Engineer: A lone phenylalanine sits in a loop beside an alanine-rich helix on our target, FliT, a flagellar protein from Ligilactobacillus agilis.
The target sequence is: MDEQQAVKVILASLAAFDGSAQMALEIVNQLEPLFAQLQTKPPKLSEAELRQLEAGYNHLLAVLAAERRKLSKQLSELSGPRQKRIVNAYSKHLKSSMKMTF
The starting antibody Fv, numbered sequentially along each chain, is: VH: EVQLVESGPALVKPTQTLTLTCSFSGFSNTSGNMIMSWIRQPPGKALEWLALIAIMRESDYITYSSSLKTRLTISKDTSKSQVVLTMTNMDPVDTATYYCARVKFDVRSFDYYPALWGRGTLVTVSS VL: QPVLTQPPSASGTPGQRVTISCSGSSSNIGSNPVSWYQQVPGTAPKLLIYGNNKRASGVPDRFSGSKSATSASLAISGLQSEDEADYYCAATDKNDILGQVFGGGTKLTVL

Backbone model:
Amino acid sequence: MDEQQAVKVILASLAAFDGSAQMALEIVNQLEPLFAQLQTKPPKLSEAELRQLEAGYNHLLAVLAAERRKLSKQLSELSGPRQKRIVNAYSKHLKSSMKMTF
Amino acid sequence: EVQLVESGPALVKPTQTLTLTCSFSGFSNTSGNMIMSWIRQPPGKALEWLALIAIMRESDYITYSSSLKTRLTISKDTSKSQVVLTMTNMDPVDTATYYCARVKFDVRSFDYYPALWGRGTLVTVSS
Amino acid sequence: QPVLTQPPSASGTPGQRVTISCSGSSSNIGSNPVSWYQQVPGTAPKLLIYGNNKRASGVPDRFSGSKSATSASLAISGLQSEDEADYYCAATDKNDILGQVFGGGTKLTVL
Repeated sequence: MDEQQAVKVILASLAAFDGSAQMALEIVNQLEPLFAQLQTKPPKLSEAELRQLEAGYNHLLAVLAAERRKLSKQLSELSGPRQKRIVNAYSKHLKSSMKMTF
Repeated sequence: EVQLVESGPALVKPTQTLTLTCSFSGFSNTSGNMIMSWIRQPPGKALEWLALIAIMRESDYITYSSSLKTRLTISKDTSKSQVVLTMTNMDPVDTATYYCARVKFDVRSFDYYPALWGRGTLVTVSS
Repeated sequence: QPVLTQPPSASGTPGQRVTISCSGSSSNIGSNPVSWYQQVPGTAPKLLIYGNNKRASGVPDRFSGSKSATSASLAISGLQSEDEADYYCAATDKNDILGQVFGGGTKLTVL
């Protein structure tokens, strides 16, 4: 996928976002390889497009961070493999957060 | 159910500005995000895409048909659940049925298409 | 100026299989999924096919779509008189973020 197609997919994904933590995780999982590609082969974007990408992605990360905090608070009451896997899934993307250098 | 209704004047004189409204209802999306397109069709002729607005939390993404972009403005009025298209300097060749459509996108398959169409509104430009 | 090229007309008799072609480029059909629309005269377009070959809800299985390289095809088997309509293909272009392009349309006549 070339860099212009990757930006198109990212913008469309951000526009489709419904605000839920589950969808935020799905979007970030799909977009992570695209952002990695864009860091090695930066696209030509307007300042407005860059701002939209950054704001939209930061919104996804904020939703994930809030869900991680909620689930971590619940962990002391529901210690189990399923709960730990859920928290780990949300934490994965926060630790590998993308630094957009365009 | 999601519903789309176009409204605007049936008759416009040459050089006037056209303003069309797409009223939408039936969304259950908590983010308020959505993608809407305007498409027109002159009588007996093909569909022509005009503009798109992707409504998002911080700001909207907007794009226009390259051949018409100097004449088009698309915007939203979230208080009224409406998307608005303005087209300047109307000419008889702009006589067409104007449609709004909700665009769907599937992140996993990267599908992107105008899925749900309004019934359209005929705009006649006559001198 | 349609970016995607369709034959302006097609015809068949009831029961036959007809195909409608849609020719594009590497920047649109070659890069993006194709959708197809049916427009009965006097009505709005209705989605038939999305994702190259997936039928929209309520569309009979005698409608099918395919894509190869920069071309797409809509096939209608078991042709019926109600299939008489205009048919349009559409795709996005990789060079115009979220922009859309349509074919010129094909008028299908059922003889």

Analyst: Every structure and effect here is computed, with no experimental confirmation. The starting design has no reliable pose.

Engineer: Is predicted binding better or worse with heavy M56I/R57E?

Analyst: Better, so this becomes the baseline. A pose emerges in which heavy I56, in CDR-H2, rests on target L11, L14 and A15, while heavy E57 hydrogen-bonds to target H59. Isoleucine plausibly suits that nonpolar patch, though either substitution could be responsible.

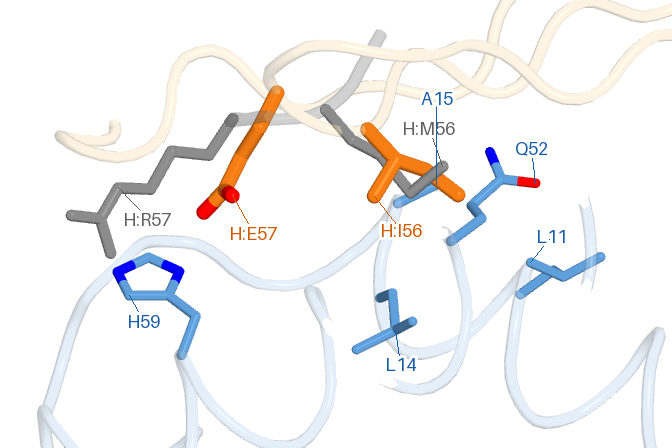
Heavy M56I/R57E near target L11, L14, A15 and H59, with old side chains gray, new ones orange and target residues blue. Only one of the repeated predictions is pictured each time, with dashes for its possible hydrogen bonds; the discussion ignores those that don't recur across predictions.

Engineer: Which direction does predicted affinity move with heavy E57Y/F105W?

Analyst: Sharply upward, and both carry forward. Heavy Y57 still packs against and hydrogen-bonds to target H59. In CDR-H3, tryptophan keeps phenylalanine's contacts with target V9, A12 and S13, reaches A16 and adds a hydrogen bond to S13. Those small residues probably leave room for the larger ring.

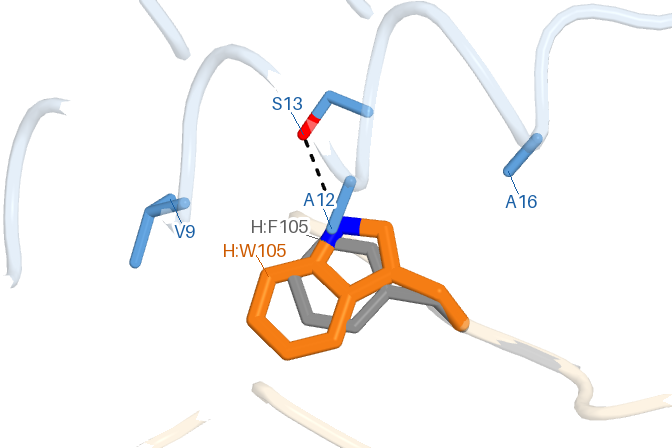
Heavy F105W beside target V9, A12, S13 and A16.

Engineer: I'm thinking about heavy I55F with light K94M. Worth it?

Analyst: Probably not; binding is predicted to fall steeply. Before and after, these positions only graze target A15 and Q5, respectively. Nearby, heavy I35 loses target A12, and heavy I56 trades L14 for Q52. The loops may be disturbed, but the contacts give no clear cause.

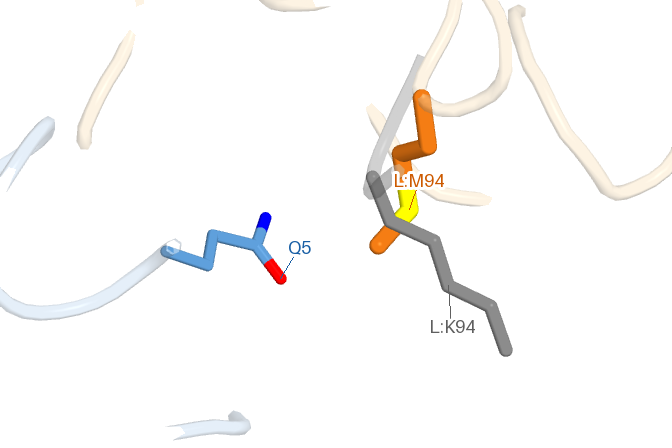
Light K94M near target Q5.

Engineer: Do heavy V107Q and light K94H make predicted binding better or worse?

Analyst: Much worse, and the mutant has no dependable pose. Heavy V107 packs against target S13 and Q30 in the baseline, where a longer, polar glutamine may fit badly. The light substitution could also contribute.

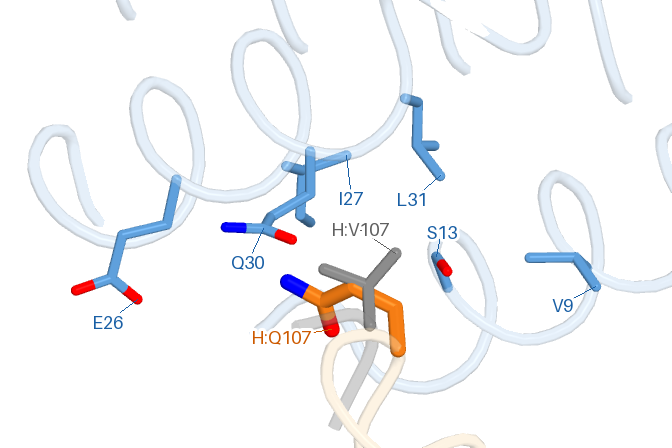
Heavy V107Q with target S13, Q30 and their neighbors.

Engineer: Where does modelled affinity go with light N95Q?

Analyst: Far downward. This CDR-L3 residue keeps its backbone hydrogen bond to target Q5, while heavy V107 loses target S13 and other packing shifts. Asparagine may help shape the loop, but the contacts alone don't explain the drop.

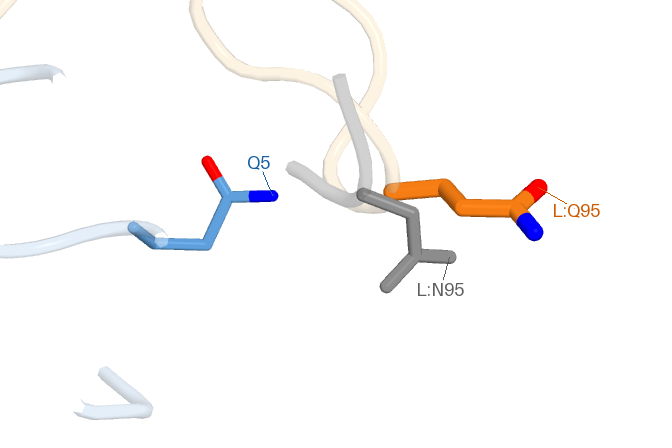
Light N95Q beside target Q5.

Engineer: Is heavy A54L worth making?

Analyst: Probably, yes. A gain in binding is predicted, making this the baseline. Alanine only brushes target A15, whereas leucine lies against L11, A12 and A15, apparently filling a nonpolar gap. Heavy I35 gives up target A12, and heavy F110 picks up L34.

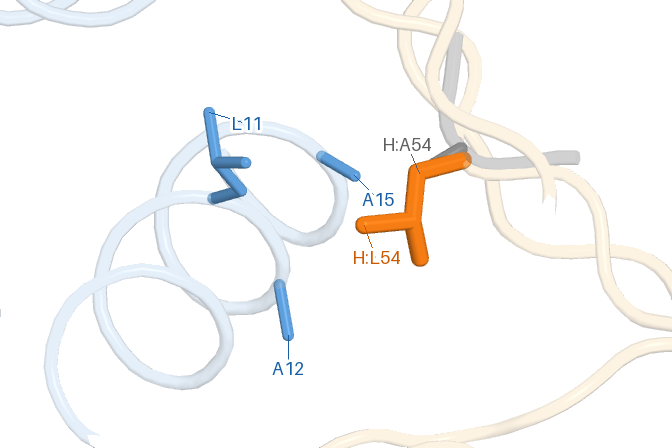
Heavy A54L against target L11, A12 and A15.

Engineer: Is binding expected to be better or worse with light I97V/L98F?

Analyst: Far worse. Valine keeps the backbone hydrogen bond to target Q5 and the contact with K8, but stops packing on Q5 and V9. Light F98 extends beyond target K8 to A12, which heavy L54 loses. The ring may crowd that leucine, though neither substitution is isolated.

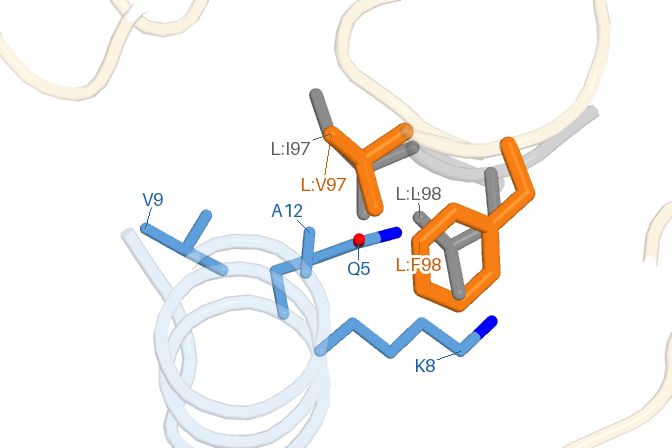
Light I97V/L98F near target Q5, K8, V9 and A12.

Engineer: Which way does predicted affinity move with heavy F110D and light L98Y?

Analyst: Steeply downward, with a different pose. Heavy F110 lies on a largely nonpolar patch including target M1, V9, L31 and L34. Aspartate instead forms salt bridges with target R69 and K73, while light Y98 leaves K8 for the backbone of A66. The new polar contacts apparently cannot replace the original packing.

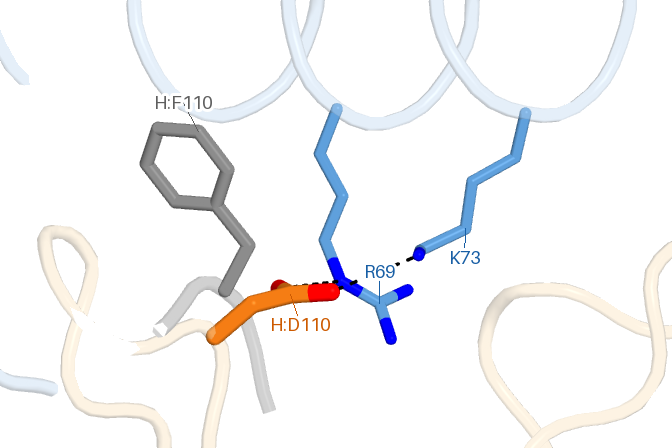
Heavy F110D with target R69 and K73, the old binder laid onto the new pose.

Engineer: What about light K94S/L98Y? Worth it?

Analyst: Probably not; a large loss of binding is predicted. Light S94 loses lysine's faint contact with target Q5. Light Y98 stays on target K8 and adds a hydrogen bond to its backbone, but light N95 loses its bond to Q5. Aromatics at light 98 have fared badly each time, though always alongside another substitution.

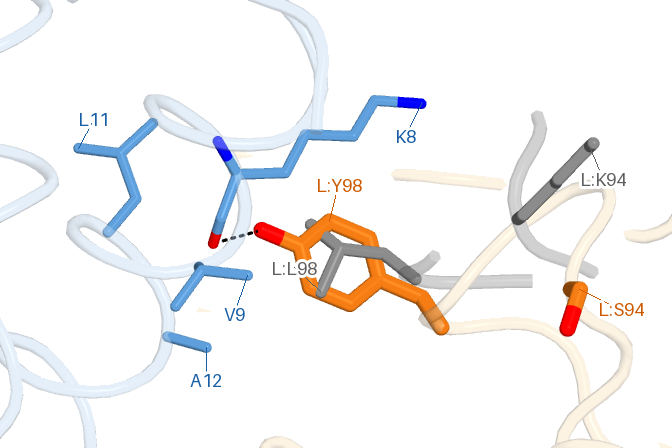
Light K94S/L98Y near target K8, V9, L11 and A12.

Engineer: Is predicted binding better or worse on reverting with heavy W105F?

Analyst: Much worse. Phenylalanine still covers target V9, A12 and S13, but misses A16 and cannot donate a hydrogen bond to S13. Heavy F110 also loses target L34. This mutant isolates tryptophan's value, which probably comes from its larger surface and ring NH.

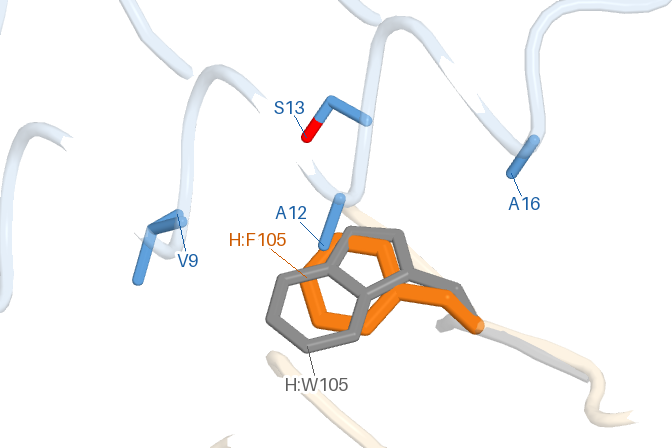
Heavy W105F beside target V9, A12, S13 and A16.

Engineer: Which direction does computed affinity take with heavy S31T/Y113W and light I97V?

Analyst: Upward, and all three join the baseline. In CDR-H1, threonine keeps serine's packing and hydrogen bond to the backbone at target F17, the loop phenylalanine, and adds packing on D18. Heavy 113 has no lasting target contact either way. Light V97 loses target V9 but holds Q5 and K8. Credit can't be assigned, but valine is evidently tolerated here.

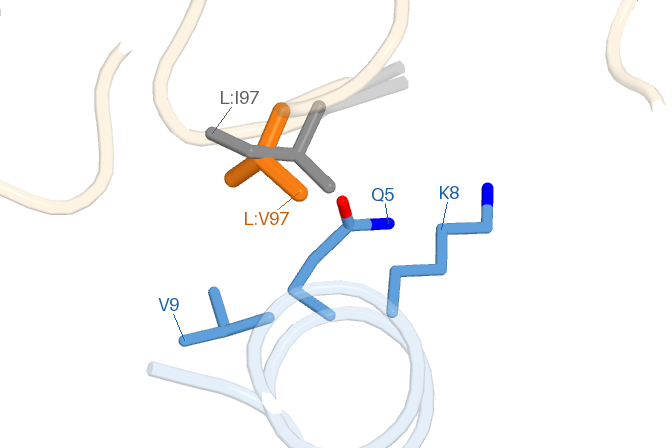
Light I97V beside target Q5, K8 and V9.

Engineer: I'm considering heavy R108N/F110K with light K94S. Worth it?

Analyst: Not for binding; little change is expected, so the baseline stays. Heavy N108 replaces a salt bridge to target E26 with hydrogen bonds to E26 and Q30. Heavy K110 keeps target V9, perhaps through its aliphatic stem, but loses M1 and L34. Light 94 still just skims target Q5. Gains and losses may cancel.

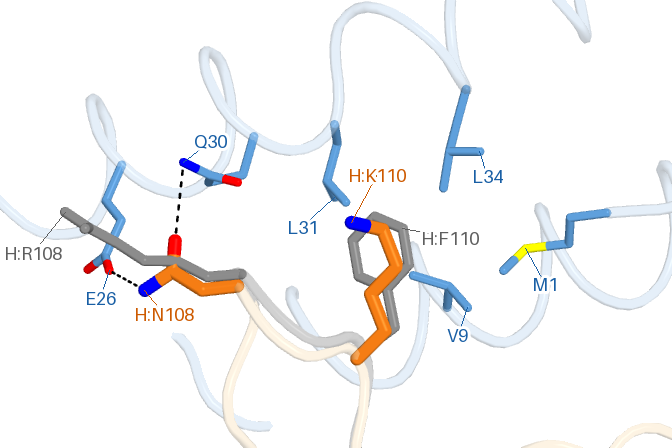
Heavy R108N/F110K among target M1, V9, E26, Q30 and L34.

Engineer: Is modelled binding better or worse with heavy Y61L/W105R/F110Y?

Analyst: Far worse, with no trustworthy pose. The baseline's heavy Y61 packs on target K8, L11 and E49, and its F110 on M1, V9 and L34. Both change, and a charged arginine replaces the tryptophan over a mostly nonpolar surface. That last substitution is the likeliest cause, given the reversion.

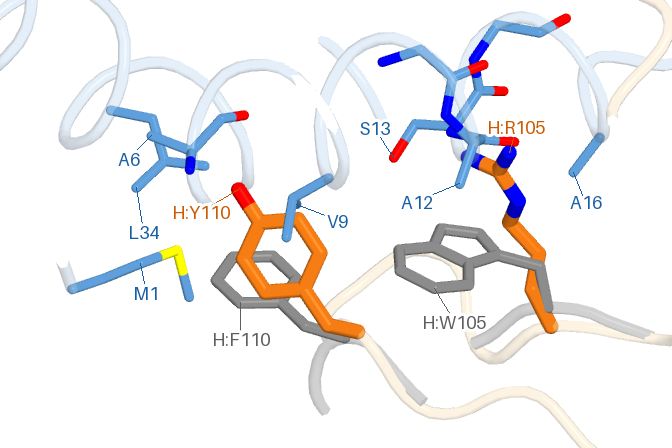
Heavy W105R/F110Y near target V9, A12, S13 and L34, with the mutant laid onto the earlier pose.

Engineer: Where does predicted affinity move with heavy Y57T and light K94S?

Analyst: Downward. Threonine hardly reaches target H59, losing tyrosine's packing and hydrogen bond, while light 94 remains marginal at target Q5. Heavy T30 also loses its backbone pairing with target D18. Glutamate and tyrosine both reach the histidine, so length probably matters.

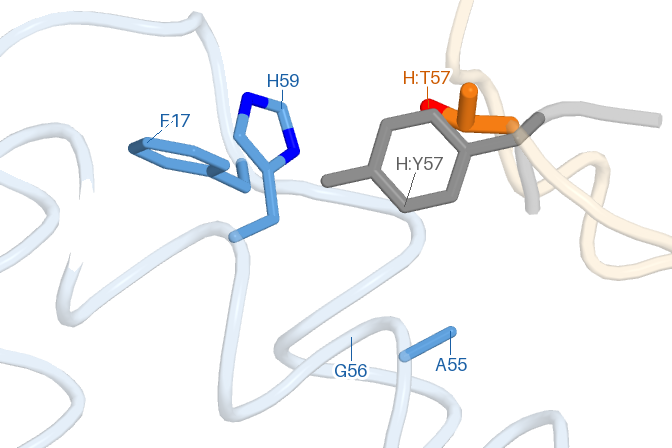
Heavy Y57T near target A55, G56 and H59.

Engineer: Would heavy N29Y with light L98P be worth it?

Analyst: Probably not; predicted binding drops sharply and the pose shifts. Heavy 29 still packs on target D18, but light P98 loses K8. The backbone bonds from heavy T30 to target D18 and from light N95 to Q5 disappear. Proline may distort CDR-L3, though the tyrosine could share the blame.

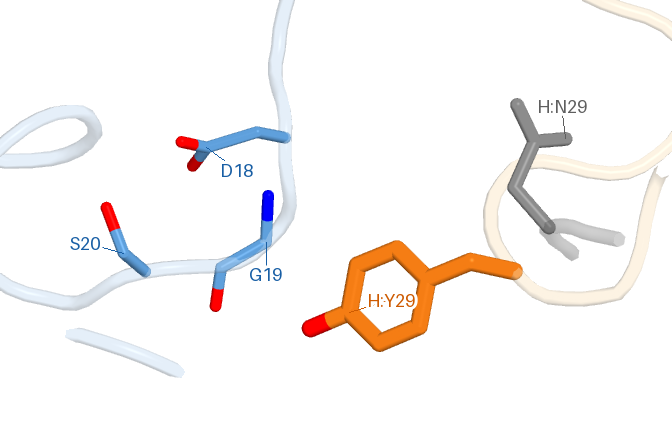
Heavy N29Y near target D18, G19 and S20, the old binder laid onto the new pose.

Engineer: Which design comes out best overall?

Analyst: The one with heavy S31T/A54L/M56I/R57Y/F105W/Y113W and light I97V. Its interface is confidently modelled, and it is predicted to bind far better than the start.
Its sequence is: VH: EVQLVESGPALVKPTQTLTLTCSFSGFSNTTGNMIMSWIRQPPGKALEWLALILIIYESDYITYSSSLKTRLTISKDTSKSQVVLTMTNMDPVDTATYYCARVKWDVRSFDYWPALWGRGTLVTVSS VL: QPVLTQPPSASGTPGQRVTISCSGSSSNIGSNPVSWYQQVPGTAPKLLIYGNNKRASGVPDRFSGSKSATSASLAISGLQSEDEADYYCAATDKNDVLGQVFGGGTKLTVL

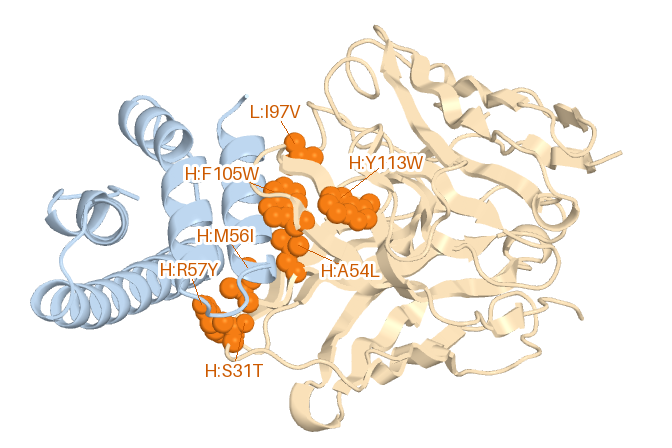
The final complex, with the target pale blue, the binder pale orange and side chains that differ from the start as orange spheres.

Engineer: So what does this target want from a binder?

Analyst: The predictions favor nonpolar coverage of the helix from target V9 to A16, with tryptophan at heavy 105, leucine at heavy 54 and isoleucine at heavy 56. Around that, they favor a long hydrogen-bonding side chain at heavy 57 for target H59, compact valine at heavy 107 and a polar partner for target E26 at heavy 108. Backbone bonds from CDR-H1 to target F17 and D18, and from CDR-L3 to Q5, hold the edges.

They disfavor replacing that tryptophan or lengthening light N95. On evidence from combined substitutions only, they also warn against aromatics or proline at light 98, a short side chain at heavy 57 and aspartate at heavy 110.